# Nanobody substitutions against a HigA family antitoxin

The nanobody covered a surface made of a helix near the target's C-terminus, the loops around it, and the end of an earlier helix. The target was a HigA family addiction module antitoxin from unclassified Caudoviricetes, and its sequence here may be a single domain. All structures and binding effects came from computation rather than measurement.

Target sequence: MEIKHAGQLLKEKCEELKISGYSLAKDIGVSNSTITRLFNLETKMTCELALKLESCQKLKLKANTWMKYQVNYDIYCLREVQVKNTNKNN

Starting nanobody: QVQLVETGGGLVQAGGSLRLSCATSGFINANYLMGWYRQAPGKERELVASITYTGYSAYADSVKGRFTISRDNAKNTISLEMNSLKPDDTAVYYCNIRNVLNRDETNWGQGTQVTVSS

Modelled complex:
Amino acid sequence: MEIKHAGQLLKEKCEELKISGYSLAKDIGVSNSTITRLFNLETKMTCELALKLESCQKLKLKANTWMKYQVNYDIYCLREVQVKNTNKNN
Amino acid sequence: QVQLVETGGGLVQAGGSLRLSCATSGFINANYLMGWYRQAPGKERELVASITYTGYSAYADSVKGRFTISRDNAKNTISLEMNSLKPDDTAVYYCNIRNVLNRDETNWGQGTQVTVSS
């Protein structure tokens, strides 16, 4: 399975569909900063936001899909905390 | 390219405390794992603590309960609070930021000396 933060997936979908972050935020009723921080990977996808994104007819992705990407990414990052990845010099 | 500068090292008596700080020049997000390493003379560099963008932290067994890693988004800094210091904690401490999707993209600070006297 592809390792991708849900915010990266959203950013790529918006670019493909030519939807600005500002237009998306307005469409689903969230602040511009909510979308910008998610695009910049400063925050994680939440179930509440995933449900709002599901209501966007243009994106055509279910909330469970957004959450599957986010959970897989988070688990991958937690595994990268393991000593095995930090045993190499530099 | 992220530049890292460690501060806060010094000489402290056993049982004392120090707080190390790492100033970062760049943007830190979910792609990066942040950490502190240390290297004592004649020993290999070892992981001390790490923290994810979500705040999940992990510690070497030798420092659990005594050290706390944290991040401060407003100051773009990563910190290591060190309590109940022991002479065995004497080392050069290095800040590290690594891309979790590309392990070749890793960045080190120059290090700060911590010396714990008995």
């Amino acid at each position: 399975m592809e390792i991708k933060h849900a915010g990266q997936l959203l950013k790529e979908k918006c670019e493909e569909l030519k939807i600005s972050g500002y237009s998306l935020a307005k469409d689903i009723g969230v602040s511009n900063s909510t979308i910008t921080r998610l695009f910049n990977l400063e925050t994680k996808m939440t179930c509440e936001l995933a449900l709002k994104l599901e209501s966007c007819q243009k994106l055509k992705l279910k909330a469970n899909t957004w959450m599957k990407y986010q959970v897989n990414y988070d688990i991958y990052c937690l595994r990268e905390v393991q000593v095995k990845n930090t045993n190499k010099n530099n | 390219q992220v530049q890292l500068v460690e501060t806060g090292g010094g000489l402290v008596q056993a049982g004392g405390s120090l707080r190390l700080s790492c100033a970062t020049s760049g943007f830190i997000n979910a792609n990066y794992l942040m950490g502190w390493y240390r290297q004592a003379p004649g020993k290999e560099r070892e992981l001390v603590a790490s923290i994810t963008y979500t705040g999940y932290s992990a510690y070497a067994d030798s420092v659990k309960g005594r050290f706390t890693i944290s991040r401060d988004n407003a100051k773009n800094t990563i910190s290591l609070e060190m309590n109940s210091l022991k002479p065995d904690d004497t080392a050069v401490y290095y800040c590290n930021i690594r891309n979790v999707l590309n392990r070749d993209e890793t960045n080190w600070g120059q290090g700060t000396q911590v010396t714990v006297s008995s």

Residues are numbered sequentially along each chain, not by an antibody scheme. Each trial modified the best design so far, called the incumbent.

At the start, the binder's CDR1 lay against target Asn40, Leu41, Glu42 and Tyr73 and reached Val81. CDR2 met target His5, Glu42, Leu78 and Val81, while CDR3 covered Tyr73, Tyr76 and Glu80 on the helix.

## Trial 1: Ser57 to Thr

Changing Ser57 to Thr in CDR2 left predicted binding essentially unchanged. Neither residue kept a lasting contact with the target, so the extra methyl group probably had nothing to act on. The starting design remained the incumbent.

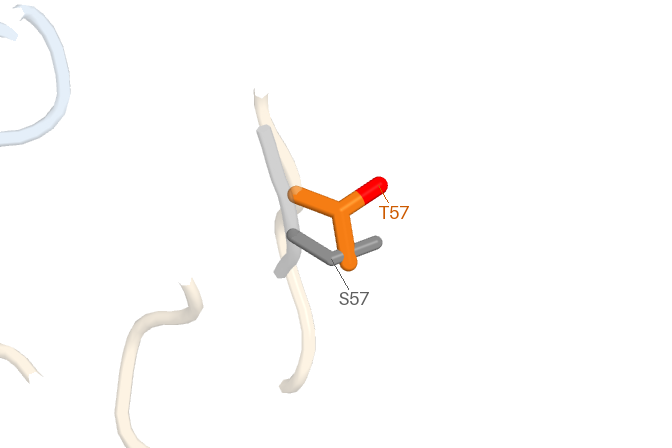
Ser57 to Thr, with the old side chain gray and the new one orange; target residues, blue in the close-ups, are too distant to appear here. In every panel, a dashed line is a polar contact in that particular model; the discussion ignores those that don't recur across predictions.

## Trial 2: Tyr53 to Ile, Tyr56 to Asp, Arg98 to Ile

With Tyr53 to Ile and Tyr56 to Asp in CDR2, plus Arg98 to Ile in CDR3, the modelled interface deteriorated sharply. Tyr53 had hydrogen-bonded to target His5 and rested on Glu42, and Tyr56 had covered target Leu78 and Val81. Arg98 had formed a salt bridge with target Glu80 and a hydrogen bond to its backbone.

The variant could not be placed reliably on the target and was discarded. This trial alone could not show which substitution was responsible.

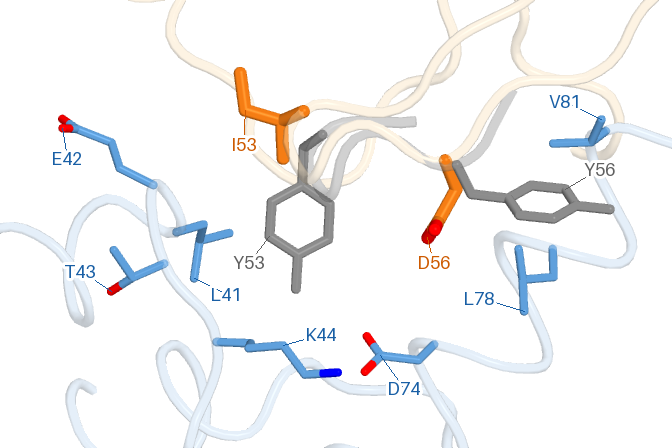
Tyr53 to Ile and Tyr56 to Asp, overlaid on the earlier pose, near target residues including Glu42, Leu78 and Val81.

## Trial 3: Arg103 to Tyr

The predicted effect of Arg103 to Tyr in CDR3 was negative. The arginine had made a salt bridge with target Glu80. Tyrosine lay against that glutamate and hydrogen-bonded to it, and binder Ala58 gained contact with target Val81. A neutral hydrogen bond was apparently an incomplete replacement for the charge pair, and Arg103 stayed.

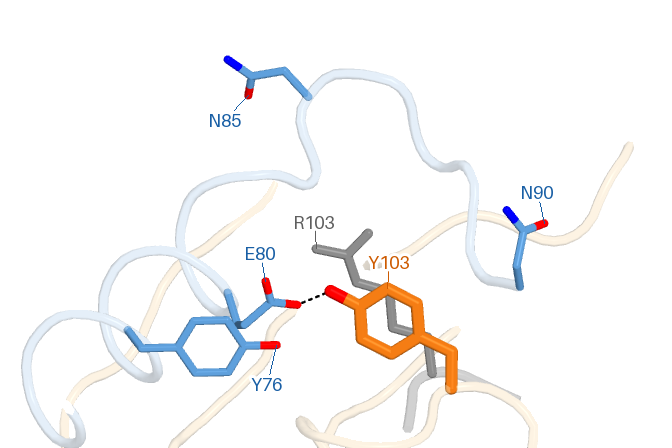
Arg103 to Tyr, with target Tyr76, Glu80 and Asn85.

## Trial 4: Arg103 to Phe

Arg103 to Phe was expected to reduce affinity greatly. The salt bridge to target Glu80 was no longer possible, and no dependable binding arrangement emerged. Phenylalanine lacks both arginine's charge and tyrosine's hydroxyl, so the series suggested that this carboxylate favored a positive partner, with a neutral donor second. The incumbent was kept.

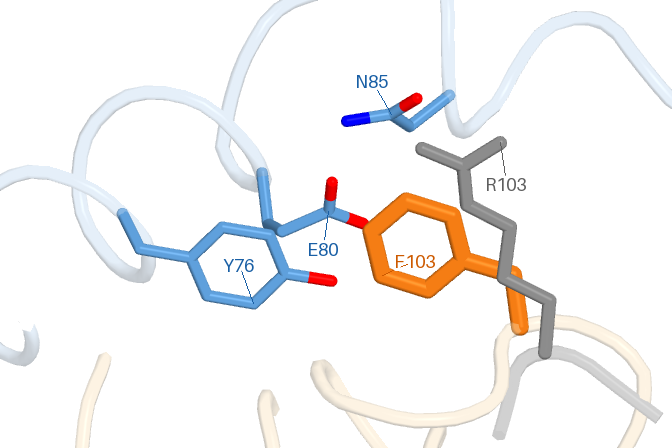
Arg103 to Phe, superimposed on the earlier pose, with target Tyr76, Glu80 and Asn85.

## Trial 5: Asp104 to Glu

Asp104 to Glu in CDR3 made no appreciable difference to predicted binding. Neither acid engaged the target consistently, although binder Leu33 picked up contact with target Glu80. Lengthening a side chain outside the interface while keeping its charge seemed to matter little, and the change was not adopted.

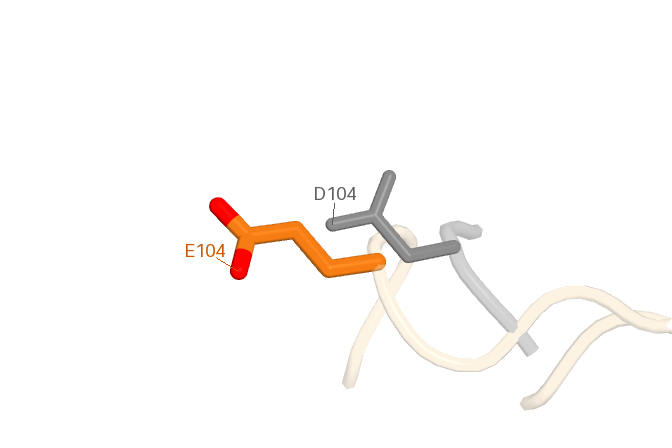
Asp104 to Glu, with no target residue near enough to draw.

## Trial 6: Arg98 to Ile

When Arg98 to Ile was tried alone, the modelled interaction became much weaker. Isoleucine could supply neither the salt bridge to target Glu80 nor the hydrogen bond to its backbone, and the binder's placement became uncertain. Arg98 was retained.

This substitution was enough to account for the outcome of trial 2, which therefore said little about its CDR2 changes.

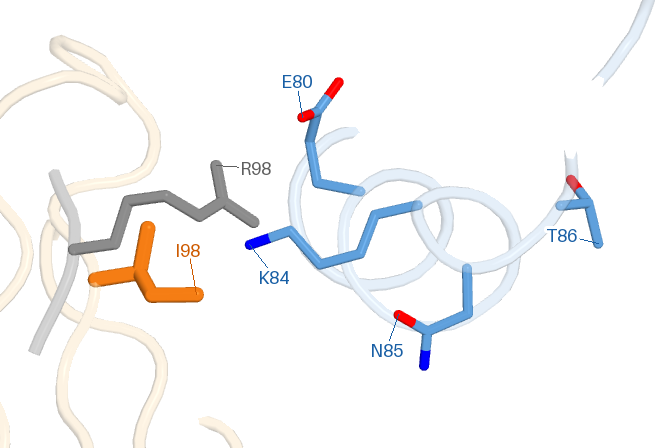
Arg98 to Ile, with target Glu80, Lys84, Asn85 and Thr86.

## Trial 7: Phe27 to Asn, Ser50 to Ala, Leu101 to Phe

Combining Phe27 to Asn in CDR1, Ser50 to Ala in CDR2 and Leu101 to Phe in CDR3 reduced predicted binding. Phe27 had rested on target Asn40 and Glu42, whereas asparagine held no regular contact. Ala50 sat more firmly against target Val81 than serine had. Phe101 kept leucine's contacts with target Tyr73 and Tyr76 and also reached Ile3.

The binder shifted, bringing its Ala30, Thr52 and Thr54 against target Tyr73, Cys77 and Lys44, respectively, while its Asn29 lost a hydrogen bond to the backbone of target Asn40. The CDR1 losses may have outweighed the gains, but no substitution was isolated. None was kept.

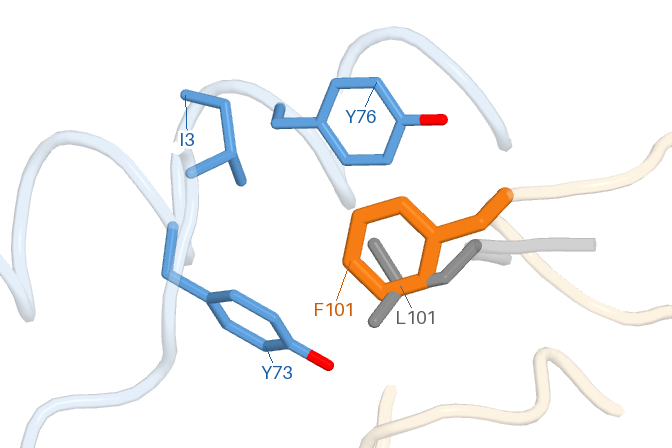
Leu101 to Phe, with target Ile3, Tyr73 and Tyr76.

## Trial 8: Asn31 to Ser

Asn31 to Ser in CDR1 improved predicted binding. Asparagine had hydrogen-bonded to target Tyr73, while serine only grazed Tyr73 and Leu41. Binder Val100 also lost its backbone hydrogen bond to target Tyr76.

In exchange, binder Ala30, Leu33 and Thr52 settled against target His5, Glu80 and Cys77, respectively. The smaller side chain may have let the loops fit more closely, outweighing the lost hydrogen bonds. This variant became the incumbent.

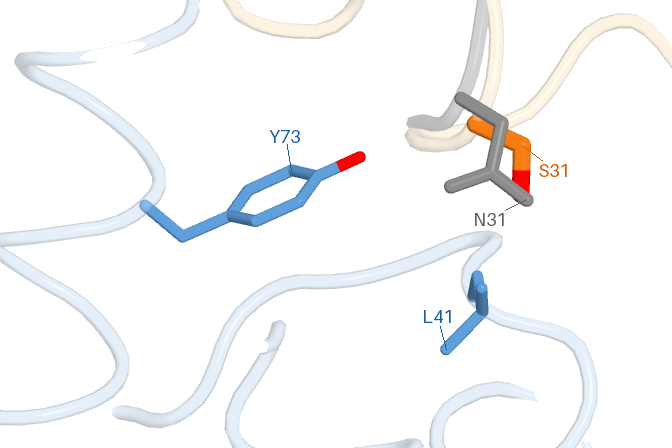
Asn31 to Ser, with target Leu41 and Tyr73.

## Trial 9: Ser50 to Val

Ser50 to Val in CDR2 had a strongly negative predicted effect. Serine had only brushed target Val81, yet with valine the model found no trustworthy fit. Alanine had been accommodated here in trial 7, so the branched side chain may have been too bulky. Ser50 stayed.

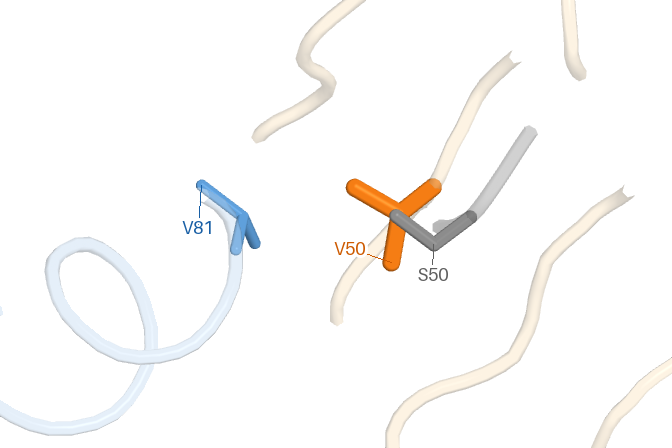
Ser50 to Val, with target Val81.

## Trial 10: Thr52 to Leu

The modelled interaction grew stronger with Thr52 to Leu in CDR2. Threonine had contacted target Cys77 and Val81, and leucine extended to Leu78 as well. Its longer, nonpolar side chain plausibly covered this hydrophobic face of the helix more fully.

The binder moved, and its Val100 met target Tyr73 and recovered the backbone hydrogen bond to Tyr76. Binder Ala30 lost contact with target His5, and binder Tyr53 lost its hydrogen bond to His5 and its contact with Lys44. Leu52 was carried forward.

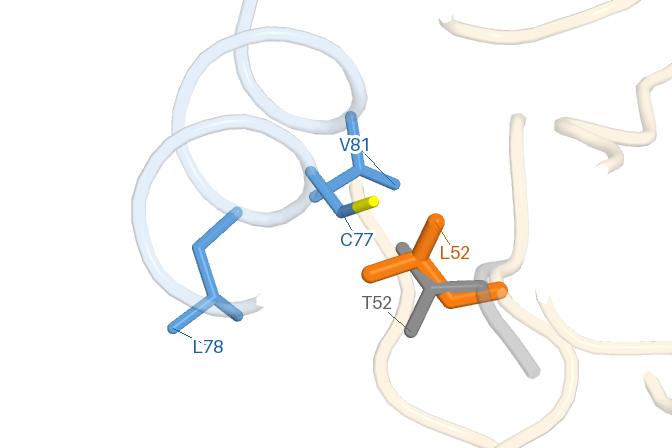
Thr52 to Leu, with target Cys77, Leu78 and Val81.

## Trial 11: Tyr53 to His, Tyr56 to Glu

Together, Tyr53 to His and Tyr56 to Glu in CDR2 were expected to enhance affinity. Tyr53 had lain against target Glu42 and hydrogen-bonded to its backbone, whereas histidine made only glancing contact with Leu41 and Glu42. Glu56 kept tyrosine's contact with target Leu78 but gave up Val81.

The thinner contacts did not explain the gain, and neither substitution could be credited separately. Both entered the incumbent.

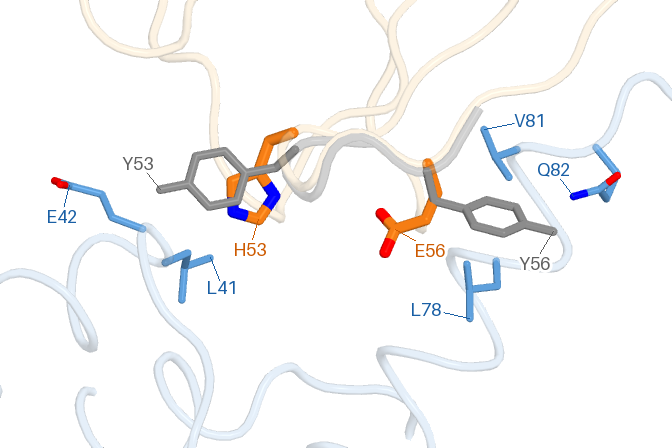
Tyr56 to Glu and Tyr53 to His, with target Leu41, Glu42, Leu78, Val81 and Gln82.

## Trial 12: Leu33 to Asp, Ser50 to Thr, Ile51 to Trp

Predicted binding fell steeply with Leu33 to Asp in CDR1 and Ser50 to Thr and Ile51 to Trp in CDR2. Leu33 had rested on target Glu80 and Val81. Ser50 by then hydrogen-bonded to the backbone of target Val81, a residue Ile51 touched only lightly.

The variant had no reliable bound position and was dropped. Aspartate could have repelled target Glu80, threonine was branched like the valine of trial 9, and tryptophan added considerable bulk. Any of these might have contributed.

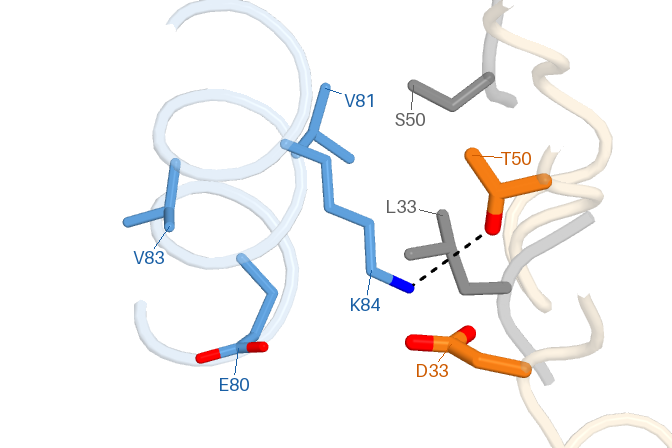
Leu33 to Asp and Ser50 to Thr, with target Glu80, Val81, Val83 and Lys84.

## Trial 13: Leu33 to Ile, His53 to Tyr, Ala58 to Gly

The modelled interface improved with Leu33 to Ile in CDR1 and His53 to Tyr and Ala58 to Gly in CDR2. Ile33 preserved the contacts with target Glu80 and Val81, and the restored Tyr53 again lay against target Glu42. Ala58 had pressed on target Gln82, while glycine only skimmed Val81, Gln82 and Val83. Binder Phe27 also regained contact with target Asn40 and Glu42.

Renewed aromatic packing around target Glu42 may have helped, though the separate contributions were unknown. The whole set was carried forward.

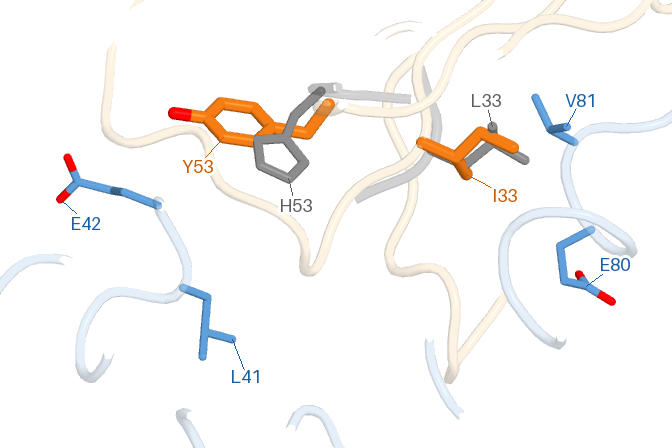
Leu33 to Ile and His53 to Tyr, with target Leu41, Glu42, Glu80 and Val81.

## Trial 14: Leu101 to Ala

Leu101 to Ala in CDR3 weakened the modelled interaction. Leucine had nestled against target Ile3, Tyr73 and Tyr76, but alanine only just reached Tyr76. A methyl group was probably too small to cover this largely hydrophobic patch, and Leu101 was retained.

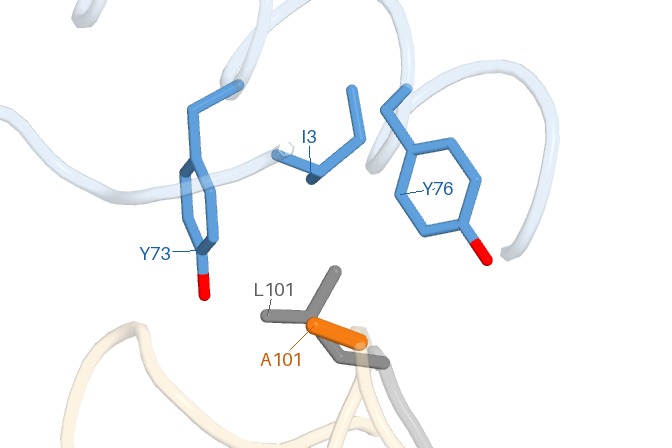
Leu101 to Ala, with target Ile3, Tyr73 and Tyr76.

## Trial 15: Ile33 to Val, Leu52 to Ile

Pairing Ile33 to Val in CDR1 with Leu52 to Ile in CDR2 was expected to reduce affinity substantially. Val33 lost contact with target Val81 and scarcely met Glu80, while Ile52 kept leucine's contacts with target Cys77, Leu78 and Val81. Binder Ser50 came against target Val81, and binder Tyr53 gained a hydrogen bond to target His5 and contact with Thr43.

The shorter reach at position 33 was the visible loss, but the different branching at position 52 could also have mattered. Neither substitution was kept.

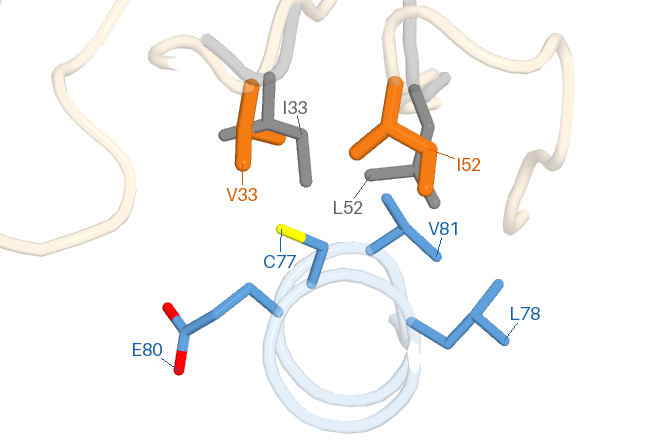
Leu52 to Ile and Ile33 to Val, with target Cys77, Leu78, Glu80 and Val81.

## Trial 16: Thr54 to Ile

For Thr54 to Ile in CDR2, the predicted effect was negative. Threonine had lightly touched target Lys44, and isoleucine made no persistent contact. So small a contact change hardly explained the result, though an exposed position may suit a polar residue better. Thr54 stayed.

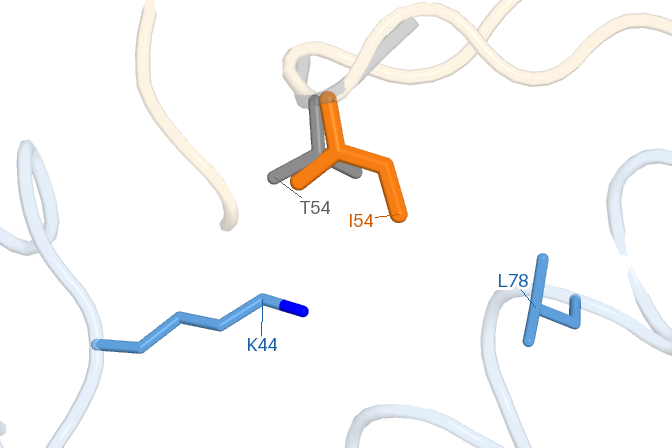
Thr54 to Ile, with target Lys44 and Leu78.

## Trial 17: Ser57 to Gly

Predicted binding was about the same after Ser57 to Gly in CDR2. Both residues made only marginal contact with target Val81 and Gln82. Together with trial 1, this suggested that the position tolerated different small residues. The incumbent was unchanged.

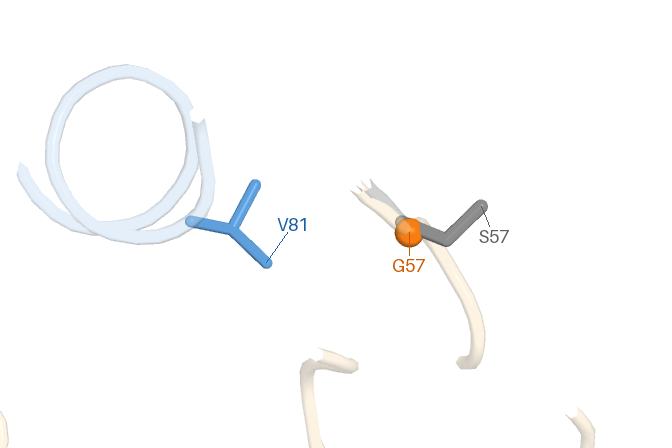
Ser57 to Gly, with target Val81.

## The final design

The best design overall came from trial 13, with predicted binding far better than the start and a confidently modelled interface. It carried Asn31 to Ser, Leu33 to Ile, Thr52 to Leu, Tyr56 to Glu and Ala58 to Gly, with position 53 back at tyrosine.

Final nanobody: QVQLVETGGGLVQAGGSLRLSCATSGFINASYIMGWYRQAPGKERELVASILYTGESGYADSVKGRFTISRDNAKNTISLEMNSLKPDDTAVYYCNIRNVLNRDETNWGQGTQVTVSS

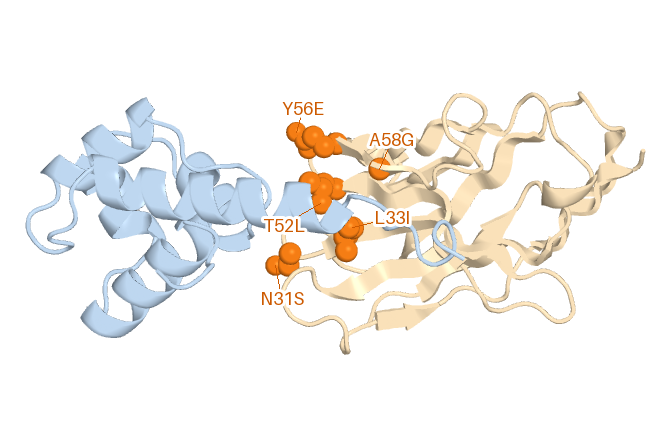
The final complex, with the target pale blue, the binder pale orange, and side chains that differ from the start as orange spheres.

## What the target wants from a binder

The predictions favored arginines at binder positions 98 and 103, both paired with target Glu80. Along the same helix they favored sizeable nonpolar side chains: Leu52 on target Cys77, Leu78 and Val81, Ile33 on Glu80 and Val81, and Leu101 on Tyr73, Tyr76 and nearby Ile3. Binder Val100 added packing and a backbone hydrogen bond there.

Around target Asn40, Leu41 and Glu42, the best model used the rings of binder Phe27 and Tyr53 and hydrogen bonds from Asn29 and Ala30 to the target backbone. In the framework, Leu47 met target Val83 and Asp61 hydrogen-bonded to target Asn85. These contacts were not tested individually. Serine was favored at binder position 31 and suited position 50, while 57 and 104 tolerated the conservative changes tried.

The predictions argued against neutral replacements for either arginine, a branched residue at 50, alanine at 101, isoleucine at 54, and the pairing of Val33 with Ile52.